# Tuning a minibinder for peptidase M35

The target was peptidase M35 from Caballeronia, or possibly one domain of it.

Target sequence: MERELFEVHSSMTNTIEGSSVIIDVNTERICPNMTNKEFREMAERLIGWANVLLRRRLDDLRRNDAKTKERMRKWFGRDDATTRAYLLDGFTKVSAVMSDLKPTHLIRVGSDEDRALGCAPNVNNLDGEAAHVCSPNIQNRRIAIGLQFCNVLTDYREFQDSRVSTLIHEVTHFGDTFASGDPRYVISTPLALWGQSNQDLALKNADSLAAFVIYDEKQP

Starting minibinder: MTEFEKEKAKLEEIADILILVVDDFFPEVDRLDIHIKLSGGKVTVKAVLHVGGKKERLKVKFDKDLSLEEVEEKLRVRVKELYEAYAAQ

Modelled complex:
């Protein structure tokens, strides 16, 4: 079902008497296997865990100890000052976005609200999709949740894709964070090895960035 | 931030509050359509709650200067009333 077509008409100076502000919002049940209440309680936990992990990695990057350098080499094949500064800057921005993220920012893939974001949907694998964002739409910060997120992924895994790593992955896509792409999927040892051989791509790869945050970390 | 942008952001916060209140107190809702209008110093919140092919309607009106805490309480009361009427059927 399409959204109500009312648009907010700007009153640029607020000097126009009798002007009105109108918003129209819809929301649909996000996951078929849980209530929206259950989903939002889960989302609050996931966002909280993501924030903790991001803070740890930012602290690590600031300290720049041997373990942190090893982690940079693992995922990106480099541990130099330029790479550290790049990761510190990008993850500071990711952390700011994640800390402001609300459960209501999570919406259903294919909903009217998703279609209104202004990005063309990727129709190649809707059933296999965990989530997506509209990278240029930094005003709304919506993350569209797909069936894999609902039915397949678990909340958190130390060495693999999870709901937490998916949220981090999606936030790296926003144009004002890393503006990452997806040259290679699946958090795994092969992803790390690929990153060591494809360093410039790995630094712009959403799953490599998410792996840097969550890999080999216990659930907070 | 312009006055229009501030007013729009407040209406968006009110919409978020209603979404959360409905999810908490009327979980059978599978779709929620929200229309909020600020005009003449008054905010009118209209919503359609879709429940198993039926529609329940909500309308709440208040002064634009009411705090978000007071707005949430008004919305909570009204959503709970709708749920009780629905559950009694």
């Amino acid at each position: 079902m399409e959204r109500e077509l009312f648009e907010v008409h700007s009153s640029m100076t607020n000097t126009i008497e009798g002007s009105s502000v109108i918003i129209d919002v819809n929301t649909e049940r996000i996951c078929p296997n849980m209530t929206n209440k259950e989903f939002r309680e889960m989302a609050e936990r996931l966002i909280g865990w993501a924030n903790v992990l991001l803070r740890r990695r930012l602290d690590d990057l600031r300290r720049n100890d041997a373990k942190t350098k090893e982690r940079m080499r693992k995922w990106f094949g480099r541990d130099d000052a330029t790479t550290r500064a790049y990761l510190l800057d990008g993850f500071t921005k990711v952390s700011a976005v994640m800390s402001d993220l609300k459960p209501t920012h999570l919406i259903r893939v294919g909903s009217d609200e998703d279609r209104a974001l202004g990005c063309a949907p990727n129709v190649n694998n809707l059933d296999g999709e965990a989530a997506h964002v509209c990278s240029p739409n930094i005003q709304n910060r919506r993350i569209a949740i797909g069936l894999q997120f609902c039915n397949v992924l678990t909340d958190y895994r130390e060495f693999q894709d999870s709901r937490v790593s998916t949220l981090i992955h999606e936030v790296t896509h926003f144009g004002d964070t890393f503006a990452s792409g997806d040259p290679r999927y699946v958090i795994s040892t092969p992803l790390a090895l690929w990153g060591q051989s494809n360093q410039d791509l790995a630094l712009k790869n959403a799953d490599s960035l998410a792996a840097f945050v969550i890999y080999d970390e216990k659930q907070p | 931030m312009t006055e229009f942008e501030k007013e729009k952001a407040k209406l968006e916060e009110i919409a978020d509050i209603l979404i959360l209140v409905v999810d908490d107190f009327f979980p059978e809702v599978d779709r929620l359509d929200i229309h909020i209008k600020l005009s003449g110093g008054k905010v009118t919140v209209k919503a359609v709650l879709h429940v198993g092919g039926k529609k329940e309607r909500l309308k709440v009106k208040f002064d634009k200067d009411l705090s978000l805490e007071e707005v949430e309480e008004k919305l909570r009361v009204r959503v709970k009333e709708l749920y009780e009427a629905y559950a009694a059927q």

All structures and changes in binding described here were predicted by computation, and none was measured.

## 1. L11M+L32M+L38V

In the starting binder, our first baseline, helix residue L11 rested against target V21 and I23. On the binder's first strand, L32 and L38 made backbone hydrogen bonds with target T27 and V21, respectively, and L32 also leaned on T27.

Predicted affinity decreased sharply. M32 and V38 kept the strand pairing, but M11 only grazed the target's V21 and I23. Looser hydrophobic packing may have contributed, though the three mutations could not be separated.

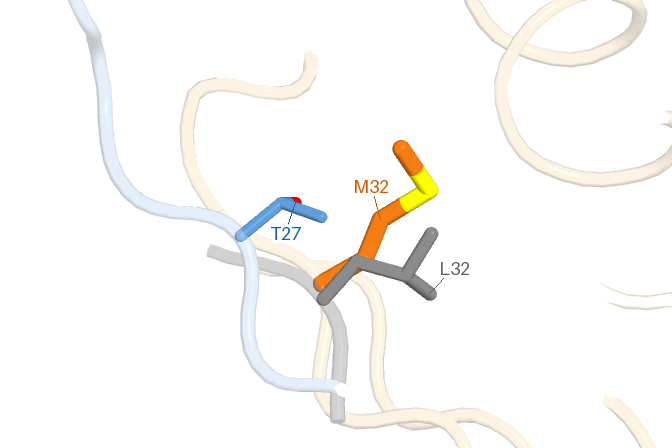
Binder mutation L32M beside target T27, with the old side chain gray, the new one orange and target residues blue. Each close-up shows one of several predicted models, with close polar atoms joined by dashes; the discussion ignores those that don't recur across predictions.

## 2. E3K+D23E+D33H

Binder D23 lay against target N36 and formed a salt bridge with R40. E3 just brushed target N14, and D33 was as loosely placed by V25 and N26.

Predicted affinity was essentially unchanged, and the baseline stayed. E23 kept the salt bridge and hydrogen-bonded to target N36, H33 reached target F6 and N26, and K3 found no stable partner. Retaining the acid probably helped preserve the interface, while the added contacts brought no net gain.

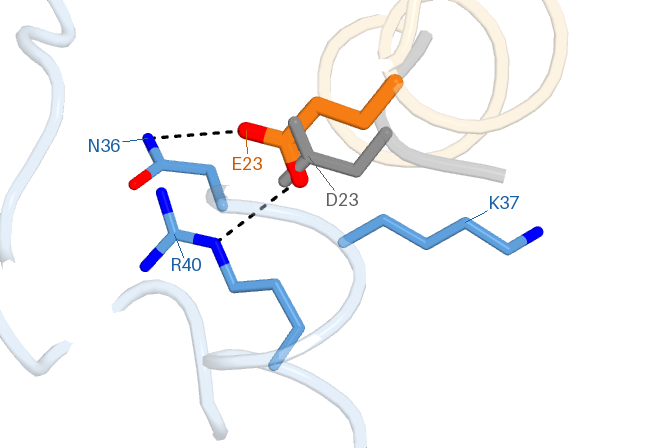
Binder mutation D23E with target N36, K37 and R40.

## 3. F4E+L20Q

Both mutations made hydrophobic helix positions polar. Binder F4 had covered target S10 and V21, and L20 had sat against R40 and T104.

The variant was expected to reduce affinity greatly, and it could not be placed reliably on the target. Stripping nonpolar surface from both ends of the helix's contact face was a plausible cause.

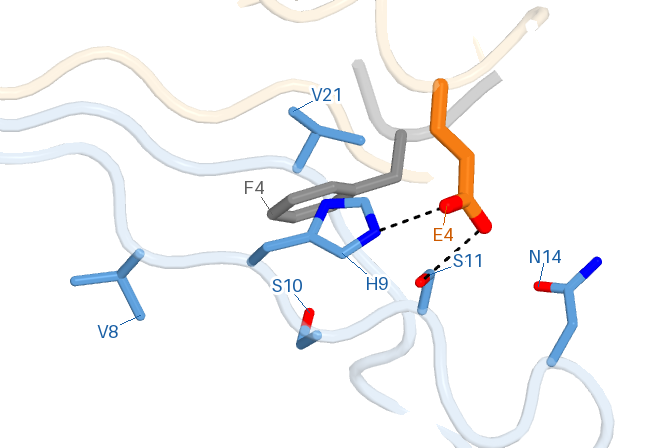
Binder mutation F4E near target S10, N14 and V21.

## 4. F4K+K37L+S39K

Binder F4, the neighbor of target S10 and V21, was replaced again. On the strand, binder K37 had contacted target S20 and I22, while S39 had hardly reached S19 and S20.

Predicted affinity increased, and this became the baseline. K4 hydrogen-bonded to the backbone of target S20, K39 lay against that same serine, and L37 met I22. The lysines seemed suited to the polar loop and the leucine to its hydrophobic partner, though none could be credited individually. Evidently position 4 did not have to be aromatic.

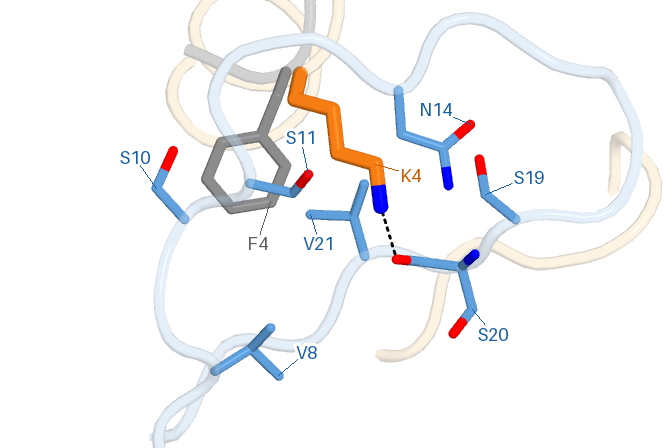
Binder mutation F4K near target S19, S20 and V21.

## 5. D33M+I36W+R57L

Binder I36 paired its backbone with target I23 and rested against its side chain. D33 only skimmed target V25 and N26, and R57, on the third strand, had no lasting target contact.

A large decrease in predicted affinity left the baseline in place. W36 kept the pairing and packing, M33 touched target N26, and L57 stayed off the interface. Binder H35 no longer lay against target D24, so the bulky tryptophan may have disturbed the neighboring strand position.

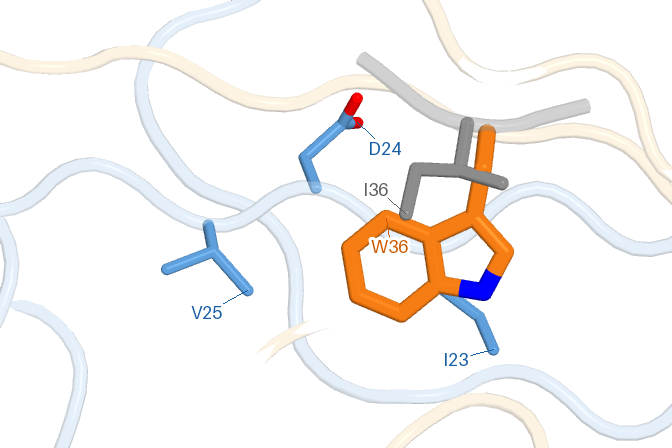
Binder mutation I36W beside target I23, D24 and V25.

## 6. D24A+I34Y

The binder's D24 formed a salt bridge with the target's K37. Binder I34 met target V25 through both backbone hydrogen bonding and side-chain packing.

These mutations were expected to reduce affinity severely, and no dependable binding mode emerged. Alanine could not supply the charge, and tyrosine may have been too large for the space beside target V25. Either could have been responsible.

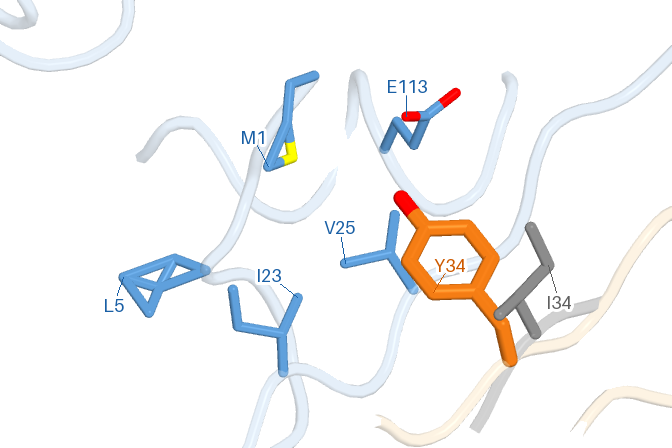
Binder mutation I34Y near target I23 and V25.

## 7. E7D+L11F+R31N

Binder E7 leaned on target V21, and L11 on V21 and I23. R31 formed salt bridges with target E28 and D112.

Predicted affinity decreased steeply, so the variant was dropped. N31 hydrogen-bonded to target N26 but gave up the salt bridges, and the shorter D7 scarcely reached V21. F11 retained the leucine's partners, although binder I34 lost its packing against target V25. A neutral hydrogen bond was probably a poor exchange for the charge pairing.

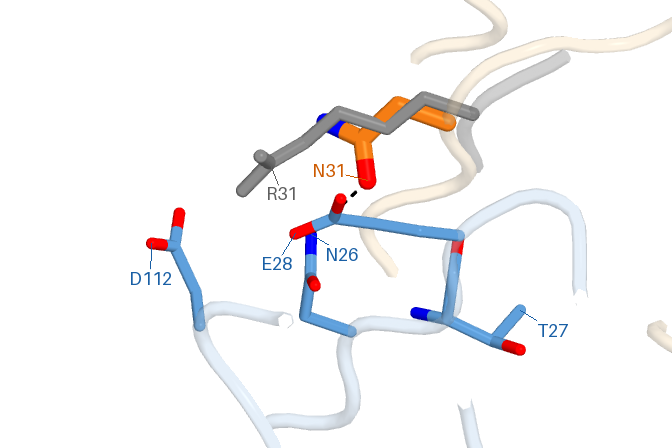
Binder mutation R31N with target N26, E28 and D112.

## 8. I19M+L38I

Binder I19 sat against target R40 and T104, while L38 paired with the backbone of target V21.

The baseline held, as predicted affinity decreased substantially. The binder shifted, with M19 now touching target V25, T27 and T104, and I38 keeping its backbone pairing. Binder D30 gained a salt bridge to target R29, but binder E12 and K39 lost their hold on I23 and S20. Even these conservative swaps appeared to alter how the binder was seated.

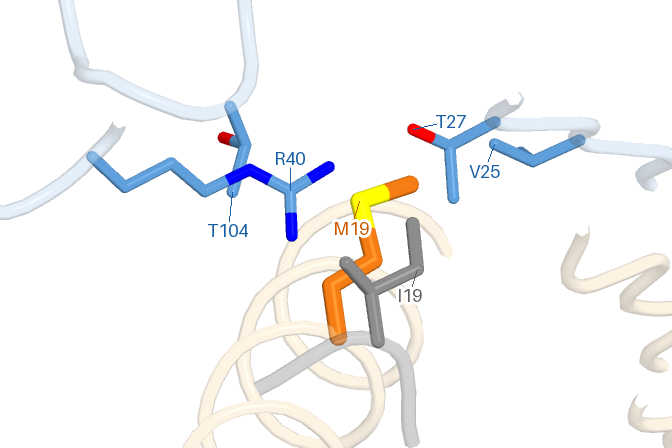
Binder mutation I19M among target V25, T27, R40 and T104.

## 9. I19F+D23W+K39Q

Two aromatic rings entered the binder's helix, where I19 had touched target R40 and T104, and D23 had lain by N36 and K37 while bridging to R40. The third mutation replaced binder K39, next to target S20.

Predicted affinity decreased drastically, and the binder's position became uncertain. The rings may have crowded the target's helix, and tryptophan could not replace the acid that paired with its R40.

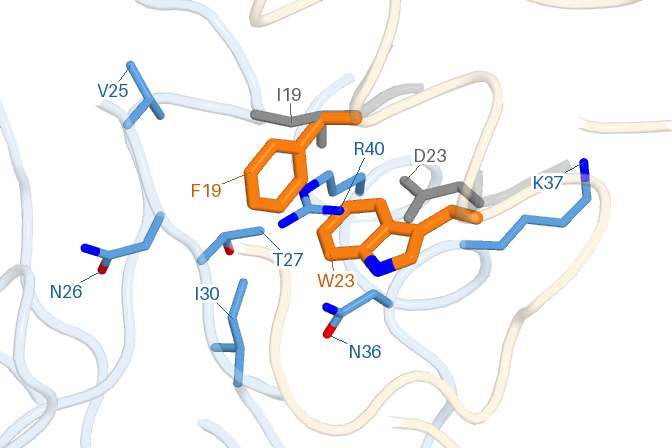
Binder mutations I19F and D23W, overlaid on the baseline pose, near target T27, N36, K37 and R40.

## 10. R31E+L37K

This variant reversed the charge of binder R31, the partner of target E28 and D112. It also returned binder L37, which touched target I22, to the original lysine.

The pair was expected to reduce affinity and was not kept. E31 hydrogen-bonded to target N26 but put a negative charge close to E28 and D112, while binder K37 still reached I22. Repulsion was a likely contributor, consistent with the earlier loss of this arginine, although the reversion may also have mattered.

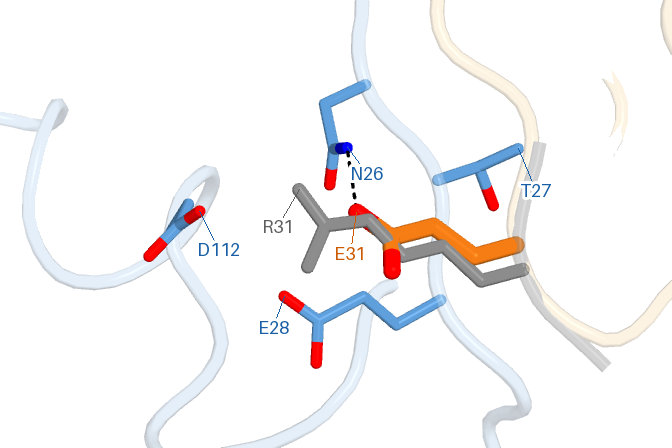
Binder mutation R31E with target N26, E28 and D112.

## 11. D23K+D24L

Binder D23 and D24 were salt-bridged to target R40 and K37, respectively, and D23 also lay against N36 and K37.

Replacing both brought a very large decrease in predicted affinity, with no convincing placement on the target. An acidic pair facing a basic patch had become a positive charge and a hydrophobe, which probably destroyed the electrostatic match.

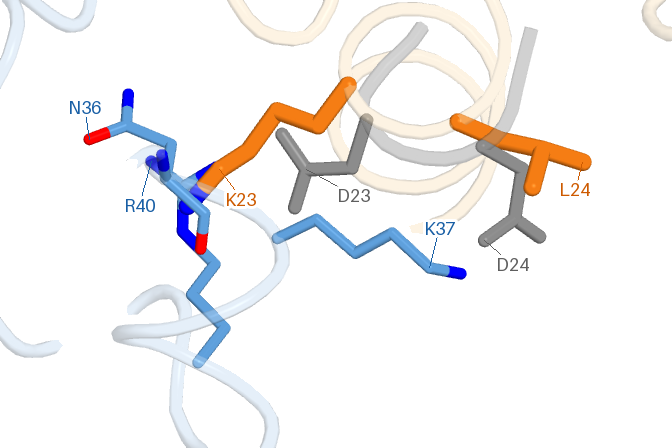
Binder mutations D23K and D24L, overlaid on the baseline pose, facing target N36, K37 and R40.

## 12. E12D+L37V

Each mutation shortened a binder side chain: E12 had rested on target I23, and L37 on I22.

With these two, predicted affinity increased, making this the new baseline. V37 still met target I22, whereas D12 made only glancing contact with I23. The binder shifted, bringing its P27 against target T35 and its E28 into a salt bridge with target R29. Valine's preference for strands or the smaller side chains may have allowed a better fit, but neither mutation was tested alone.

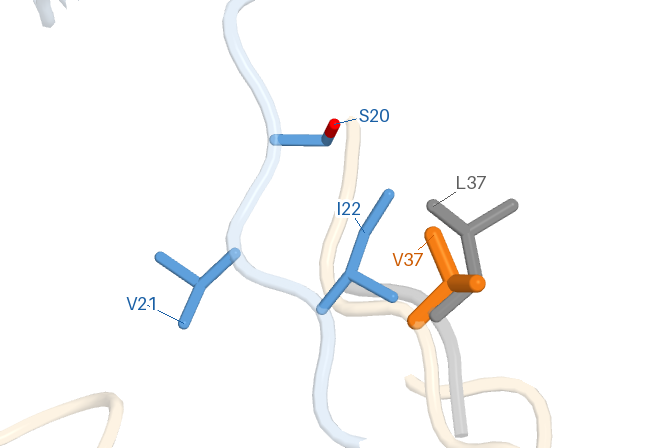
Binder mutation L37V beside target S20, V21 and I22.

## 13. K4R+L11K+L38M

In the new baseline, binder K4 only brushed target V21. L11 covered target V21 and I23, and L38 paired with the V21 backbone.

Predicted affinity decreased greatly, and the mutations were discarded. R4 remained peripheral and K11 hydrogen-bonded to the backbone of target V21, but M38 lost the strand pairing. Binder A15 and I34 no longer packed against target V25, nor I36 against I23. A charge in this hydrophobic cluster and a frayed strand end could both have loosened it.

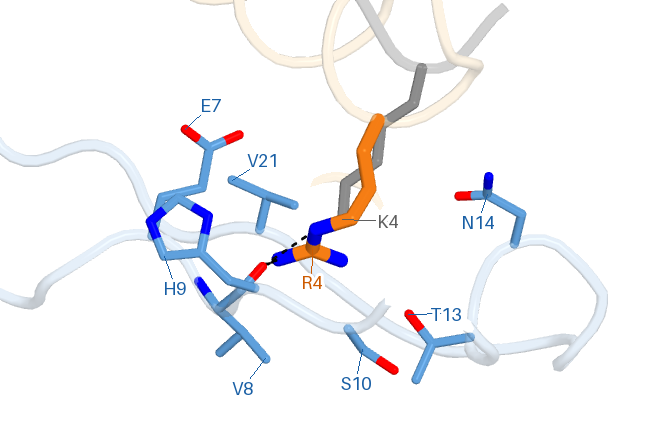
Binder mutation K4R near target S10, N14 and V21.

## 14. P27I+H35I+K39T

Binder loop residue P27 rested on target T35, H35 hydrogen-bonded to target D24, and K39 lay along target S20.

This combination was expected to reduce affinity considerably and was set aside. I35 touched target H9 instead of D24, I27 hardly reached T35, and T39 hydrogen-bonded to S20. The salt bridge from binder E28 to target R29 also disappeared. Isoleucine could not replace the histidine's hydrogen bond, and removing the proline may have relaxed the loop.

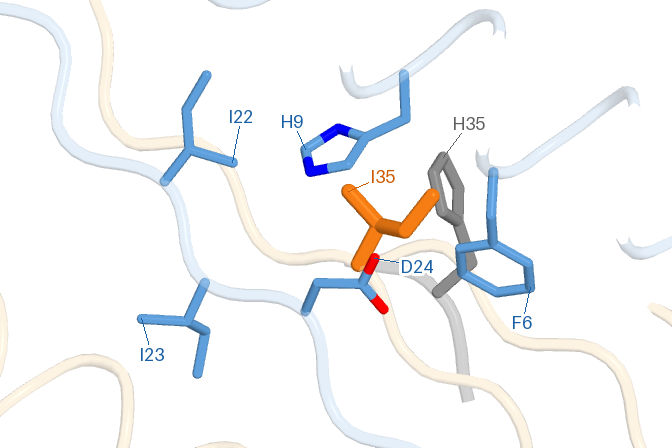
Binder mutation H35I with target F6, H9 and D24.

## 15. D23L+D30T+D63S

Binder D23 lay by target K37 and bridged to R40, while D30 paired with the backbone of target R29. D63 had no consistent contact with the target.

The result was a major decrease in predicted affinity and an unresolved binding mode. As with tryptophan and lysine, leucine at binder position 23 left target R40 without its acid, a likely cause. Only the variant with glutamate there had been tolerated.

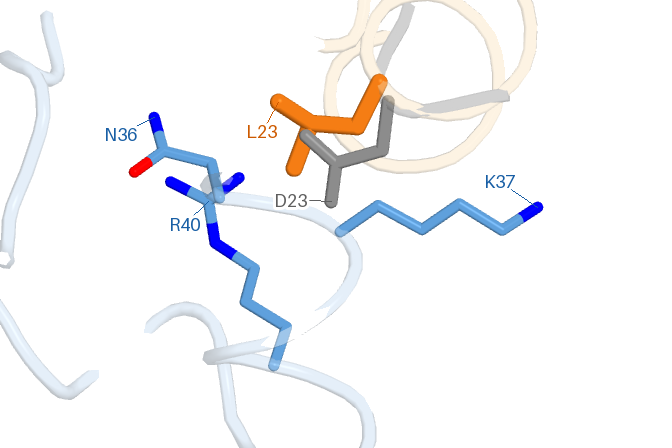
Binder mutation D23L, overlaid on the baseline pose, near target N36, K37 and R40.

## 16. D24L+I34V+L38R

Binder D24 was the salt-bridge partner of target K37. I34 and L38 paired with the backbones of target V25 and V21, and I34 also leaned on V25.

Predicted affinity again decreased sharply, and no trustworthy complex was obtained. Losing the acid may have been enough, but the smaller valine and the charged arginine could also have destabilized the paired strand.

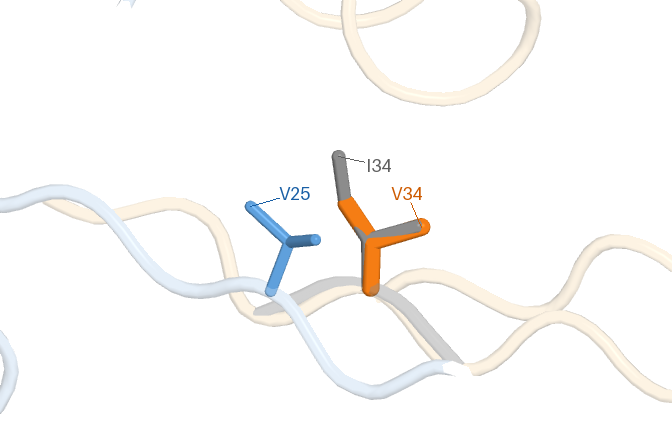
Binder mutation I34V, overlaid on the baseline pose, beside target V25.

## 17. K4W+I19Q+D30T

Binder K4 made slight contact with target V21, I19 sat against target R40 and T104, and D30 hydrogen-bonded through its backbone to target R29.

The variant was expected to reduce affinity strongly, and its orientation on the target remained undetermined. A polar glutamine probably suited the packing site at binder position 19 poorly, although D30T had also appeared in another variant that could not be placed.

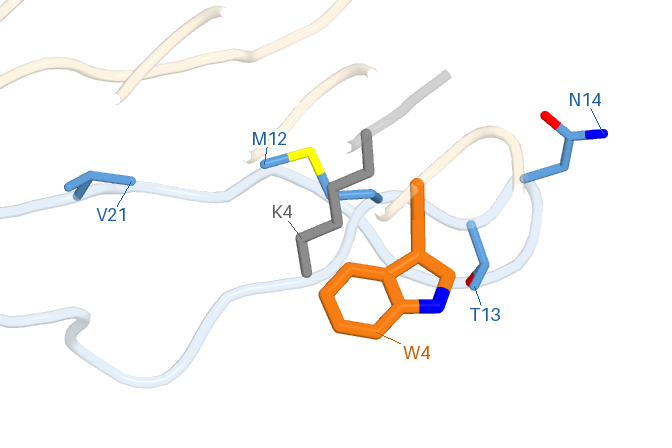
Binder mutation K4W near target M12, N14 and V21.

## What the predictions favor

The best design was variant 12, which carried F4K+E12D+K37V+S39K relative to the start. Its interface was modelled with confidence, and its predicted affinity was far higher than the starting binder's.

Final sequence: MTEKEKEKAKLDEIADILILVVDDFFPEVDRLDIHIVLKGGKVTVKAVLHVGGKKERLKVKFDKDLSLEEVEEKLRVRVKELYEAYAAQ

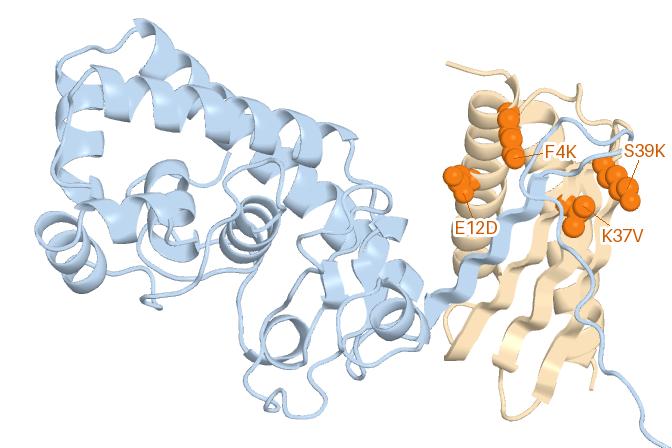
The final complex, with the target pale blue, the binder pale orange and the side chains that differ from the start as orange spheres.

Because mutations always came in groups, preferences at single positions remained inferences. The predictions favored a binder strand whose residues 30, 32, 34, 36 and 38 paired with the backbones of target R29, T27, V25, I23 and V21. Aliphatic side chains supplied much of the packing: binder L11, A15, I34 and I36 against target V21, I23 and V25, and binder I19 and L20 by target T104.

Around that core, the predictions favored complementary charges: acids at binder 23 and 24 for target R40 and K37, acids at 16 and 28 for target K102 and R29, and arginine at 31 for target E28 and D112. Binder H35 provided a hydrogen bond to target D24, and P27 a contact with target T35. The gains came at the edge of the interface, with lysines at binder 4 and 39, a shorter acid at 12 and a small hydrophobe at 37 against target I22.

The changes to avoid, by these predictions, were removing the charge at binder 23, 24 or 31, putting large aromatics into the core, and replacing L11, I19, I34 or L38, where even variants with similar side chains had much lower predicted affinity.